# Substitutions at a nanobody's interface with Dictyoglomus CutA1

The starting design was a 123-residue nanobody, modelled with all three CDR loops against CutA1, a divalent ion tolerance protein from Dictyoglomus. Every structure and binding effect here was computed, not measured.

Target sequence: MILTVVTINSLENAEKIANVLLDEKLCACVNIIPEAKSIYIWQGEKKVEMEVIMLIKTEKSKFSELVKRIRELHPYKLPEIIGIPINYGLPEYLEWIKSSLQ

Starting nanobody: QVQLVESGGGLVQAGGSLRLSCAASGATDDITRMTWFRQAPGKEREFVAAVELKLGTTTYLPSVKGRFTISRDNAKNTVYLQMSSLKPEDTAVYYCGGAVIVRGTGLDDADYWGQGTQVTVSS

Modelled complex:
Amino acid sequence: MILTVVTINSLENAEKIANVLLDEKLCACVNIIPEAKSIYIWQGEKKVEMEVIMLIKTEKSKFSELVKRIRELHPYKLPEIIGIPINYGLPEYLEWIKSSLQ
Amino acid sequence: QVQLVESGGGLVQAGGSLRLSCAASGATDDITRMTWFRQAPGKEREFVAAVELKLGTTTYLPSVKGRFTISRDNAKNTVYLQMSSLKPEDTAVYYCGGAVIVRGTGLDDADYWGQGTQVTVSS
């Protein structure tokens, strides 16, 4: 099981991508955090921006295809797409993720 | 090399309509947002409308929302601005911009610019 973290520029775009991923059975669930303050250095300048975070739950076997699909849809040329292994979880919830992707 | 060419400007009476076109050519694969800007004499350039080319998401300046529609024709690599219910304050040079969005949310800049097309709205 992999938790995939994606940062994006708007709630509307996050919802559009989430619906595509669910319809194509590339993930079981997407949580959207509608406001996140992003602070980073870009070309020597500190940037402060308001972004949206997507928490995407899927199986390891779907991750490569998930990443490819997100890159096709994402408005950024260099999107934040980070996979975090889910080592523990409520067993019934993890089984629900697995059955949702079949 | 990216080239953006605007067309469709002209003189129109208040309440009238115009459709602007922005034809993109060259190495356009990395462009992810097309934006219309305008600049009236003695004023700073301002954002008018944008379309994100992958998801189709549109954003409008509040004063033009409901009167202007941005759209695209991917087969012709062209973006349009349909302007209706035109007002004298819409008089400006309209510029097409193309952006390679590496990261960020800003709508007020572009990596590639057209030369502009004049829109004049008479009362």

Numbering runs sequentially along each chain and follows no antibody scheme. The binder's CDR2 laid Leu55 and Thr57 against the target helix bearing Asn13 and Lys16. CDR3 paired its backbone with target Lys77 and Leu78 and extended Arg103 to target Glu51, while Asp30 in CDR1 formed a salt bridge with target Lys77.

## Design 1: D30M, E52D, T57Y, G104L

Besides Asp30's salt bridge, binder Glu52 had hydrogen-bonded to target Asn9 and Asn13, Thr57 had bonded to target Asn13 and Lys16, and Gly104 had grazed the surface. With these substitutions, the binder was expected to bind far less tightly. No reliable pose emerged, so the cause stayed open.

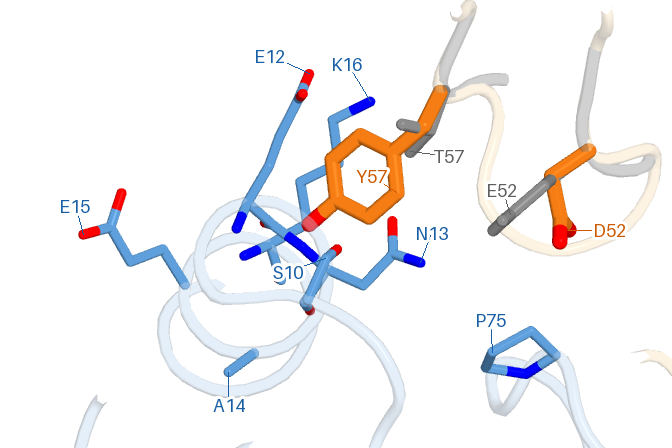
T57Y and E52D overlaid on the earlier pose near target Glu12, Asn13 and Lys16, with old side chains gray, new ones orange and target residues blue. Here and below, any dashes link polar atoms that lie close in one sampled model; some don't hold up in repeat predictions, and the text doesn't count them.

## Design 2: E52L, L55I, T57V, V102L

Binder Glu52 and Thr57 had supplied hydrogen bonds, Leu55 had nestled among target Asn13, Lys16, Ile17 and Leu73, and Val102 had met target Trp42. The predicted hold on the target loosened greatly. The binder could not be placed with confidence, and lost hydrogen bonding was just one possible explanation.

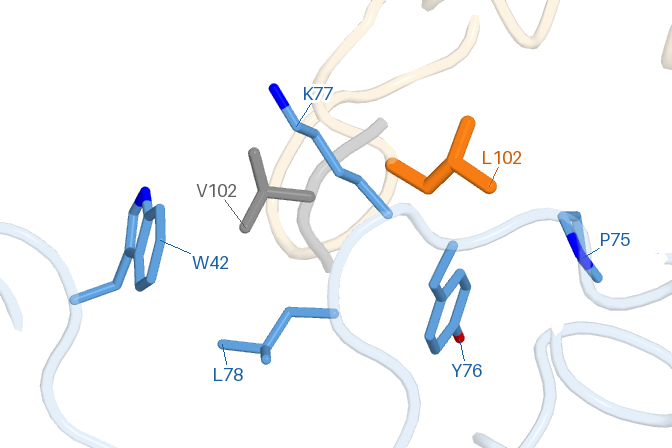
V102L overlaid on the earlier pose near target Trp42, Lys77 and Leu78.

## Design 3: T57S

Binder Thr57 had rested against target Glu12 and Asn13 while hydrogen-bonding to Asn13 and Lys16. For T57S, computed binding was about steady. Serine kept the bonds without the packing, suggesting that threonine's methyl group added little.

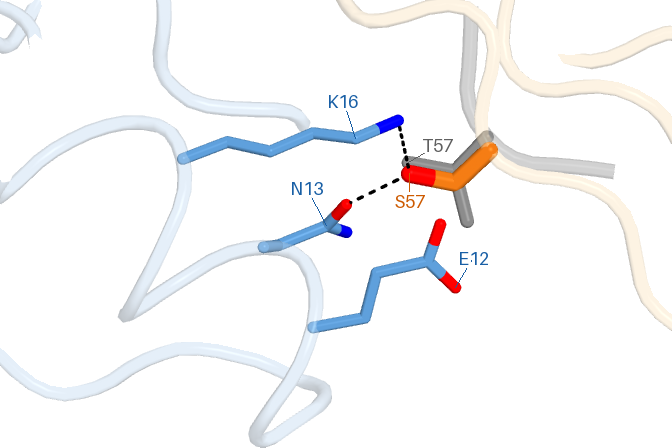
T57S beside target Glu12, Asn13 and Lys16.

## Design 4: T105S

Binder Thr105 had leaned on target Asn9 and hydrogen-bonded to target Glu49 through both backbone and side chain. The prediction for T105S: essentially no change in binding. Serine retained only the Asn9 contact, so the Glu49 bonds looked dispensable.

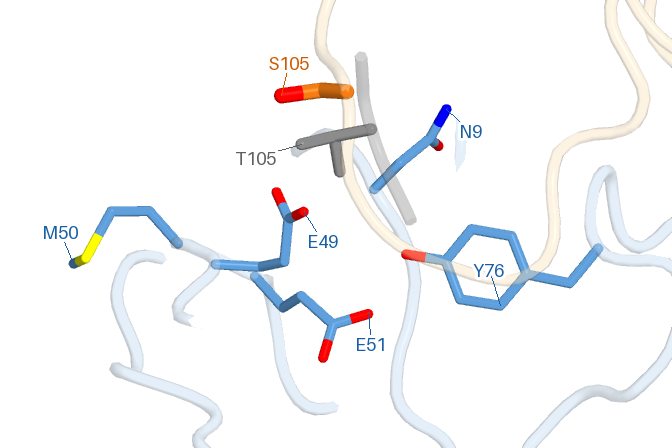
T105S beside target Asn9 and Glu49.

## Design 5: T105R

A long, positive side chain replaced the same threonine beside target Asn9 and Glu49. The model estimated that T105R left binding about the same. Arginine only brushed Glu49, and binder Arg103 lost its packing against target Tyr76. Position 105 appeared tolerant.

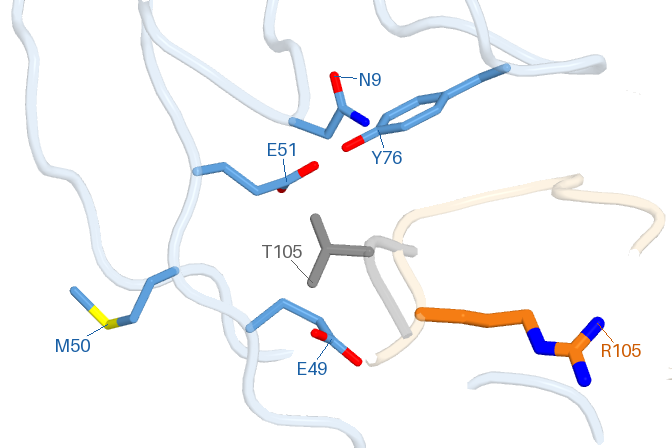
T105R near target Asn9, Glu49 and Tyr76.

## Design 6: L55M, T105I

Binder Leu55 had sat against the target's helices, and Thr105 against target Asn9 and Glu49. With this pair, the binder was expected to bind less tightly. Its placement was uncertain, and neither substitution could be blamed individually.

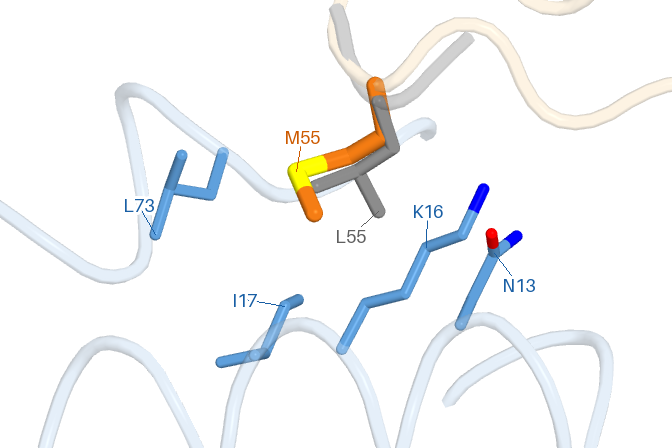
L55M among target Asn13, Lys16, Ile17 and Leu73.

## Design 7: R103S

Binder Arg103 had lain against target Tyr40 and Tyr76 and formed a salt bridge with Glu51. With R103S, the modelled hold loosened. There was no dependable pose, but serine presumably lacked both the reach for the rings and the charge for the glutamate.

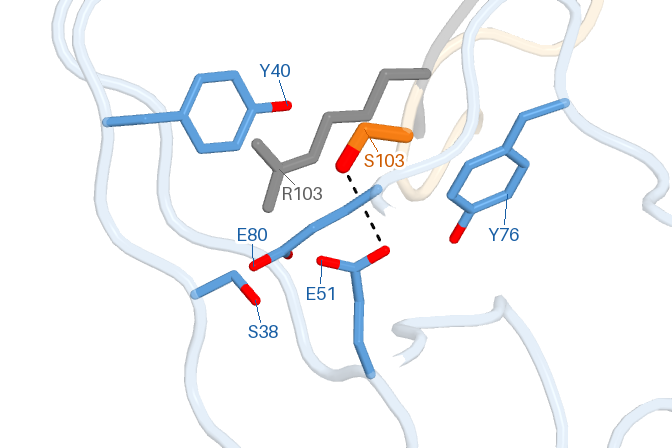
R103S near target Tyr40, Glu51 and Tyr76.

## Design 8: T32I, R33K, L55I, T105A

Binder Thr32 and Arg33 had skimmed target Pro75 and Asn9, respectively, while Leu55 met the helices and Thr105 bonded to target Glu49. For this combination, predicted binding was lower. Without a settled pose, contacts could not explain why.

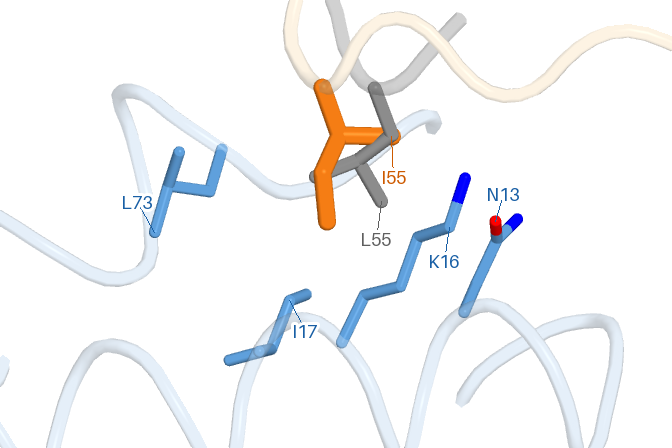
L55I among target Asn13, Lys16, Ile17 and Leu73.

## Design 9: L55W

Binder Leu55 had occupied the patch formed by target Asn13, Lys16, Ile17 and Leu73. The prediction for L55W: a much worse binder. No convincing pose was found, perhaps because the indole ring was too bulky for that space.

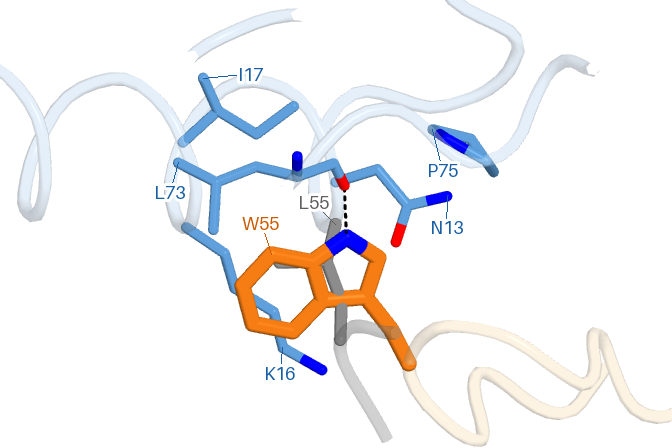
L55W near target Lys16, Ile17, Leu73 and Pro75.

## Design 10: L55D

A carboxylate replaced the leucine side chain that had touched hydrophobic target Ile17 and Leu73. The model estimated that L55D sharply diminished binding. The pose was unresolved, but burying a charge there probably cost more than nearby target Lys16 could repay.

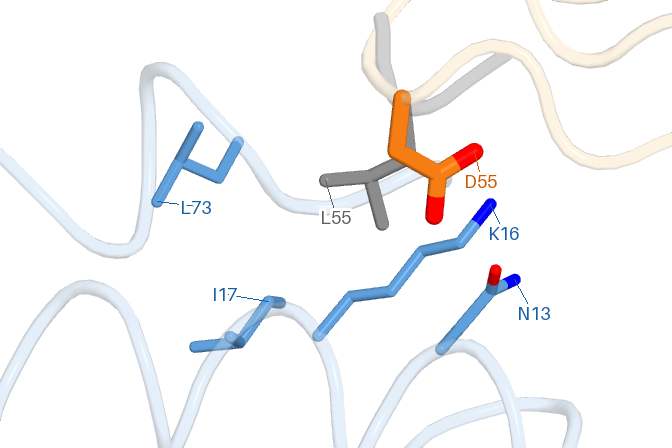
L55D overlaid on the earlier pose near target Lys16, Ile17 and Leu73.

## Design 11: I101V

In the starting design, still the running best, Ile101 had pressed against target Tyr76 and paired backbones with Lys77. With I101V, the binder was expected to bind more tightly, and this became the running best. Valine kept the backbone bond but shed the Tyr76 packing, while binder Thr32 gained contact with target Lys77. The smaller side chain may have let the loops settle closer.

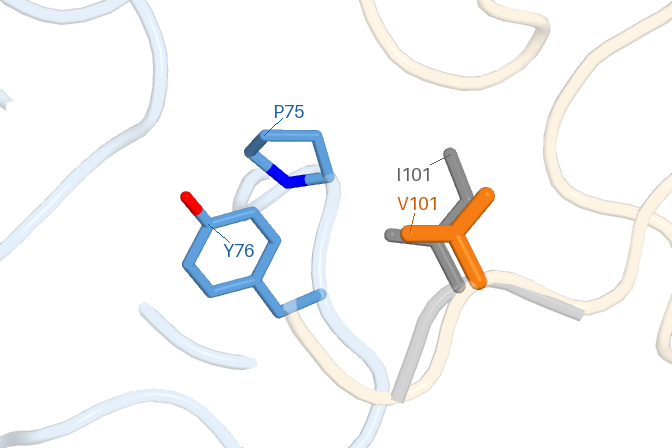
I101V beside target Pro75 and Tyr76.

## Design 12: E52M, L55I, R103F, G104E

Binder Glu52 and Leu55 had engaged the area around target Asn13, Arg103 had paired with target Glu51, and Gly104 had grazed target Glu49. The predicted hold loosened greatly against the running best. No trustworthy pose remained, though lost polar bonds and a new negative charge near target glutamates were plausible causes.

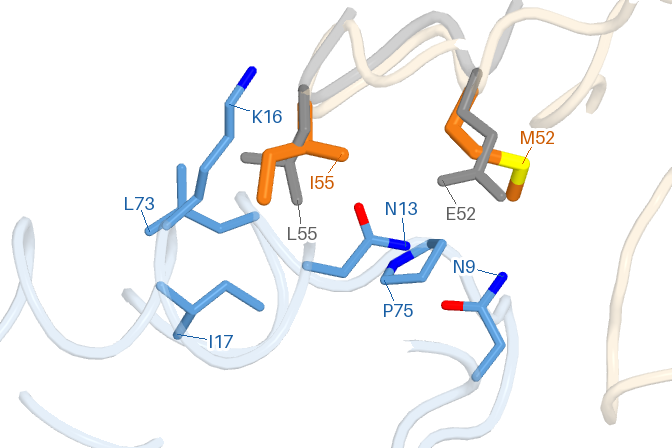
L55I and E52M near target Asn9, Asn13, Lys16 and Ile17.

## Design 13: T32Q, L55Y, R103P, T105S

Binder Thr32 had touched target Lys77, Leu55 the helices, Arg103 the target tyrosines and Glu51, and Thr105 target Asn9. For this set, computed binding was far lower. Placement was unreliable, but earlier single substitutions made positions 55 and 103 the likeliest culprits.

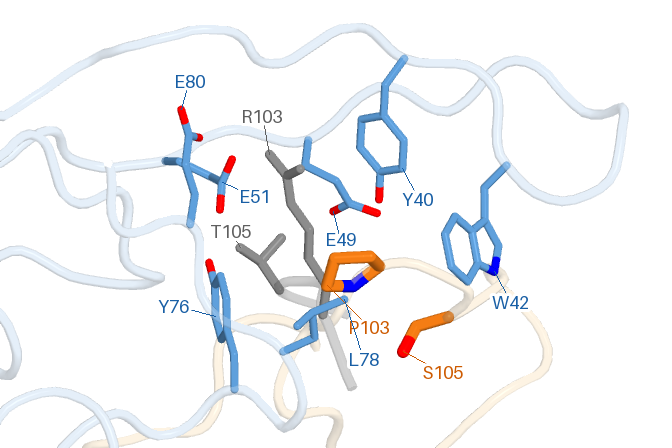
R103P and T105S near target Tyr40, Glu49, Glu51 and Tyr76.

## Design 14: T32Y

Binder Thr32 had rested against target Lys77. The prediction for T32Y: a worse binder. Tyrosine spread across target Pro75, Tyr76 and Lys77, while binder Thr105 lost its backbone bond to target Glu49. That bond had seemed dispensable earlier, so the contacts offered no clear explanation.

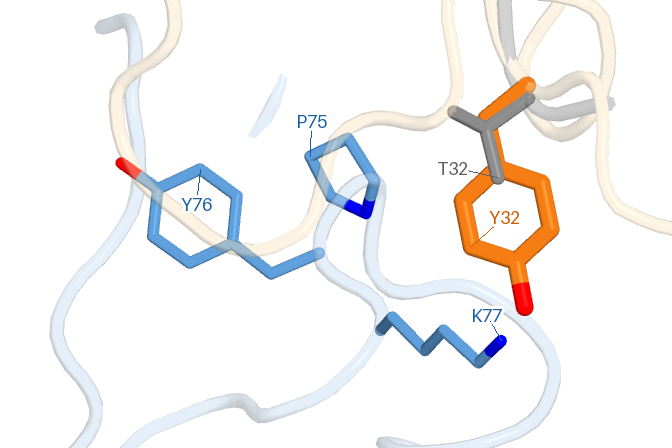
T32Y beside target Pro75, Tyr76 and Lys77.

## Design 15: V100I, R103F

Binder Val100 had just reached target Lys77, and Arg103 had engaged target Tyr40, Tyr76 and Glu51. The model estimated that the pair greatly diminished binding. Ile100 sat against target Lys77, and Phe103 against target Tyr40, Trp42, Tyr76 and Leu78. The extra packing probably could not replace the salt bridge, although neither substitution was tested alone.

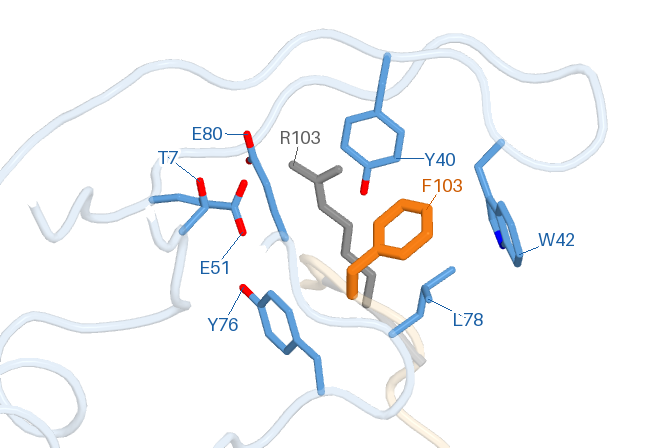
R103F among target Tyr40, Trp42, Glu51, Tyr76 and Leu78.

## Design 16: D30E, V101T, V102I, T105I

Binder Asp30, Val101 and Val102 had all gripped the target's Lys77 loop, with Thr105 over by target Asn9 and Glu49. With these substitutions, the binder was expected to bind far less tightly. No firm pose was available to show which of these mostly conservative changes mattered.

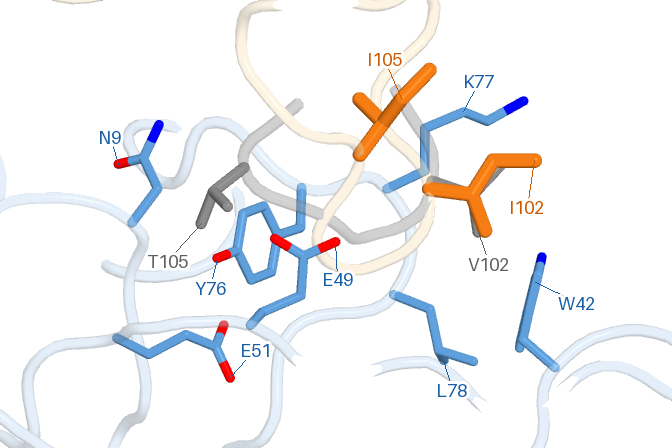
V102I and T105I near target Asn9, Trp42, Glu49 and Lys77.

## Design 17: G104A

Binder Gly104 had made only glancing contact with target Tyr40, Glu49 and Tyr76. With G104A, the modelled hold loosened greatly. Alanine pressed against target Glu49, Glu51 and Tyr76, and nearby contacts shifted. Binder Arg103 traded target Tyr76 for Trp42, Val101 picked up Tyr76, Thr105 left target Asn9, and Lys54 lost a bond to target Arg71's backbone. The loop apparently needed glycine's small size or backbone freedom.

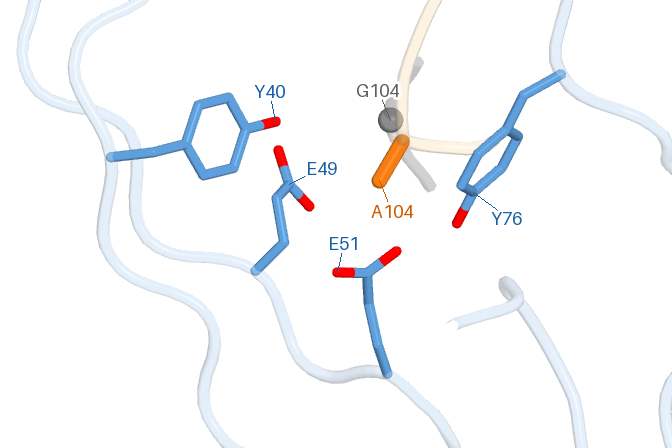
G104A among target Tyr40, Glu49, Glu51 and Tyr76.

## Design 18: T57R, V102Y

Binder Thr57 had bonded to target Asn13 and Lys16, while Val102 had touched target Trp42 and paired backbones with Lys77 and Leu78. For this pair, predicted binding was higher, and both joined I101V in the running best.

Tyr102 kept valine's contacts and added packing against target Lys77 and Leu78. Arg57 stayed against target Glu12 and Asn13 but hydrogen-bonded to Ser10 instead, and binder Thr105 regained its side-chain bond to target Glu49. The broad aromatic ring may have covered its patch better, though either substitution could have contributed.

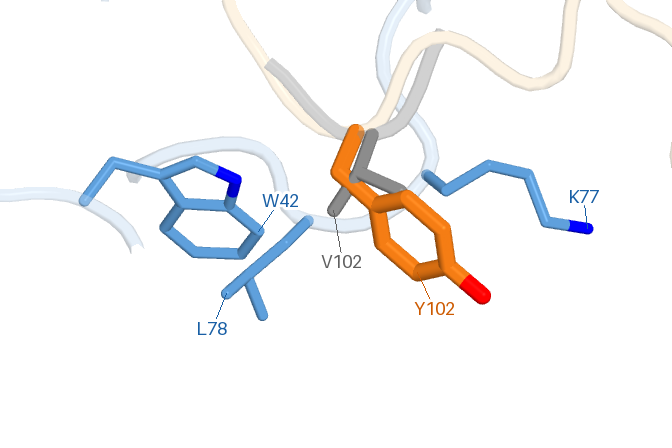
V102Y beside target Trp42, Lys77 and Leu78.

## Design 19: L55I, G56N, R57T, G106N

Binder Leu55 had occupied the helical patch, and Arg57 had bonded to target Ser10. Gly56 had no lasting contact, and Gly106 had skimmed target Glu49. The prediction: a better binder, which became the running best.

Ile55 kept target Asn13, Lys16 and Ile17 but left Leu73, and Thr57 recovered its original hydrogen bonds. The new asparagines only brushed the target, while binder Lys54 gained a bond to target Tyr76's backbone. The gain could not be assigned to any one substitution, but L55I, previously seen only in losing combinations, was evidently tolerable here.

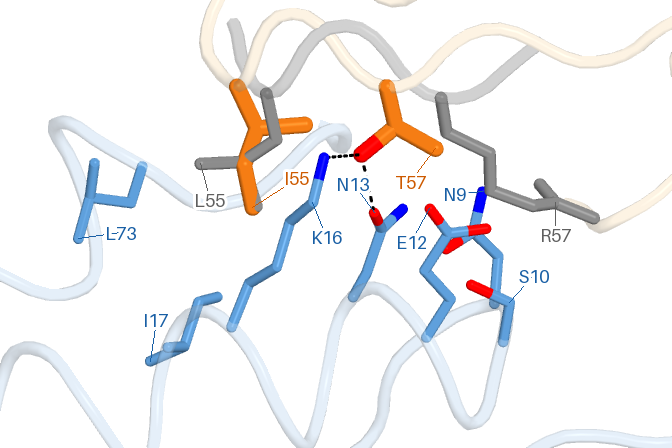
L55I and R57T near target Ser10, Asn13, Lys16 and Ile17.

## The resulting nanobody: L55I, G56N, I101V, V102Y, G106N

Design 19 was the best overall, with a confidently modelled interface and far better predicted binding than the start.

Final sequence: QVQLVESGGGLVQAGGSLRLSCAASGATDDITRMTWFRQAPGKEREFVAAVELKINTTTYLPSVKGRFTISRDNAKNTVYLQMSSLKPEDTAVYYCGGAVVYRGTNLDDADYWGQGTQVTVSS

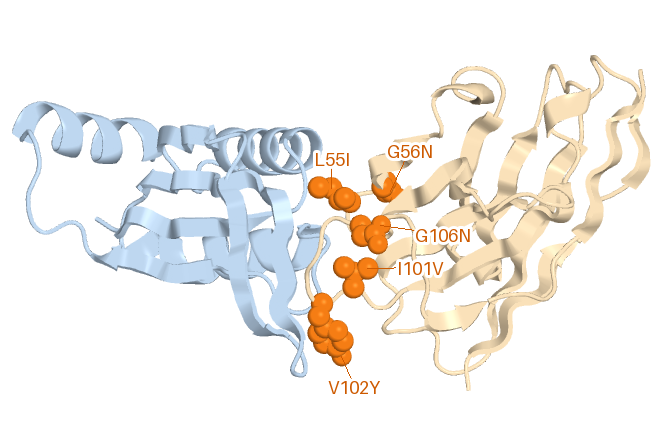
The final complex, with the target pale blue, the binder pale orange and side chains that differ from the start as orange spheres.

## What this target wants from a binder

In CDR3, the predictions favored backbone pairing with target Lys77 and Leu78, a compact valine at 101, arginine at 103 to span the target tyrosines and reach Glu51, and glycine at 104. Tyrosine at 102 appeared to suit target Trp42, though it was never tested alone. Position 105 accepted serine or arginine without benefit.

In CDR2, they favored a medium-sized aliphatic residue at 55, and serine served as well as threonine at 57. The best design also kept binder Glu52 bonded to target Asn9 and Asn13, Lys54 bonded to the target backbone, and Asp30 and Thr32 against target Lys77.

The predictions argued against tryptophan or aspartate at 55, tyrosine at 32, removing Arg103, and adding even a methyl group at 104. Extra packing alone was a poor guide, since several designs gained it while their predicted binding fell.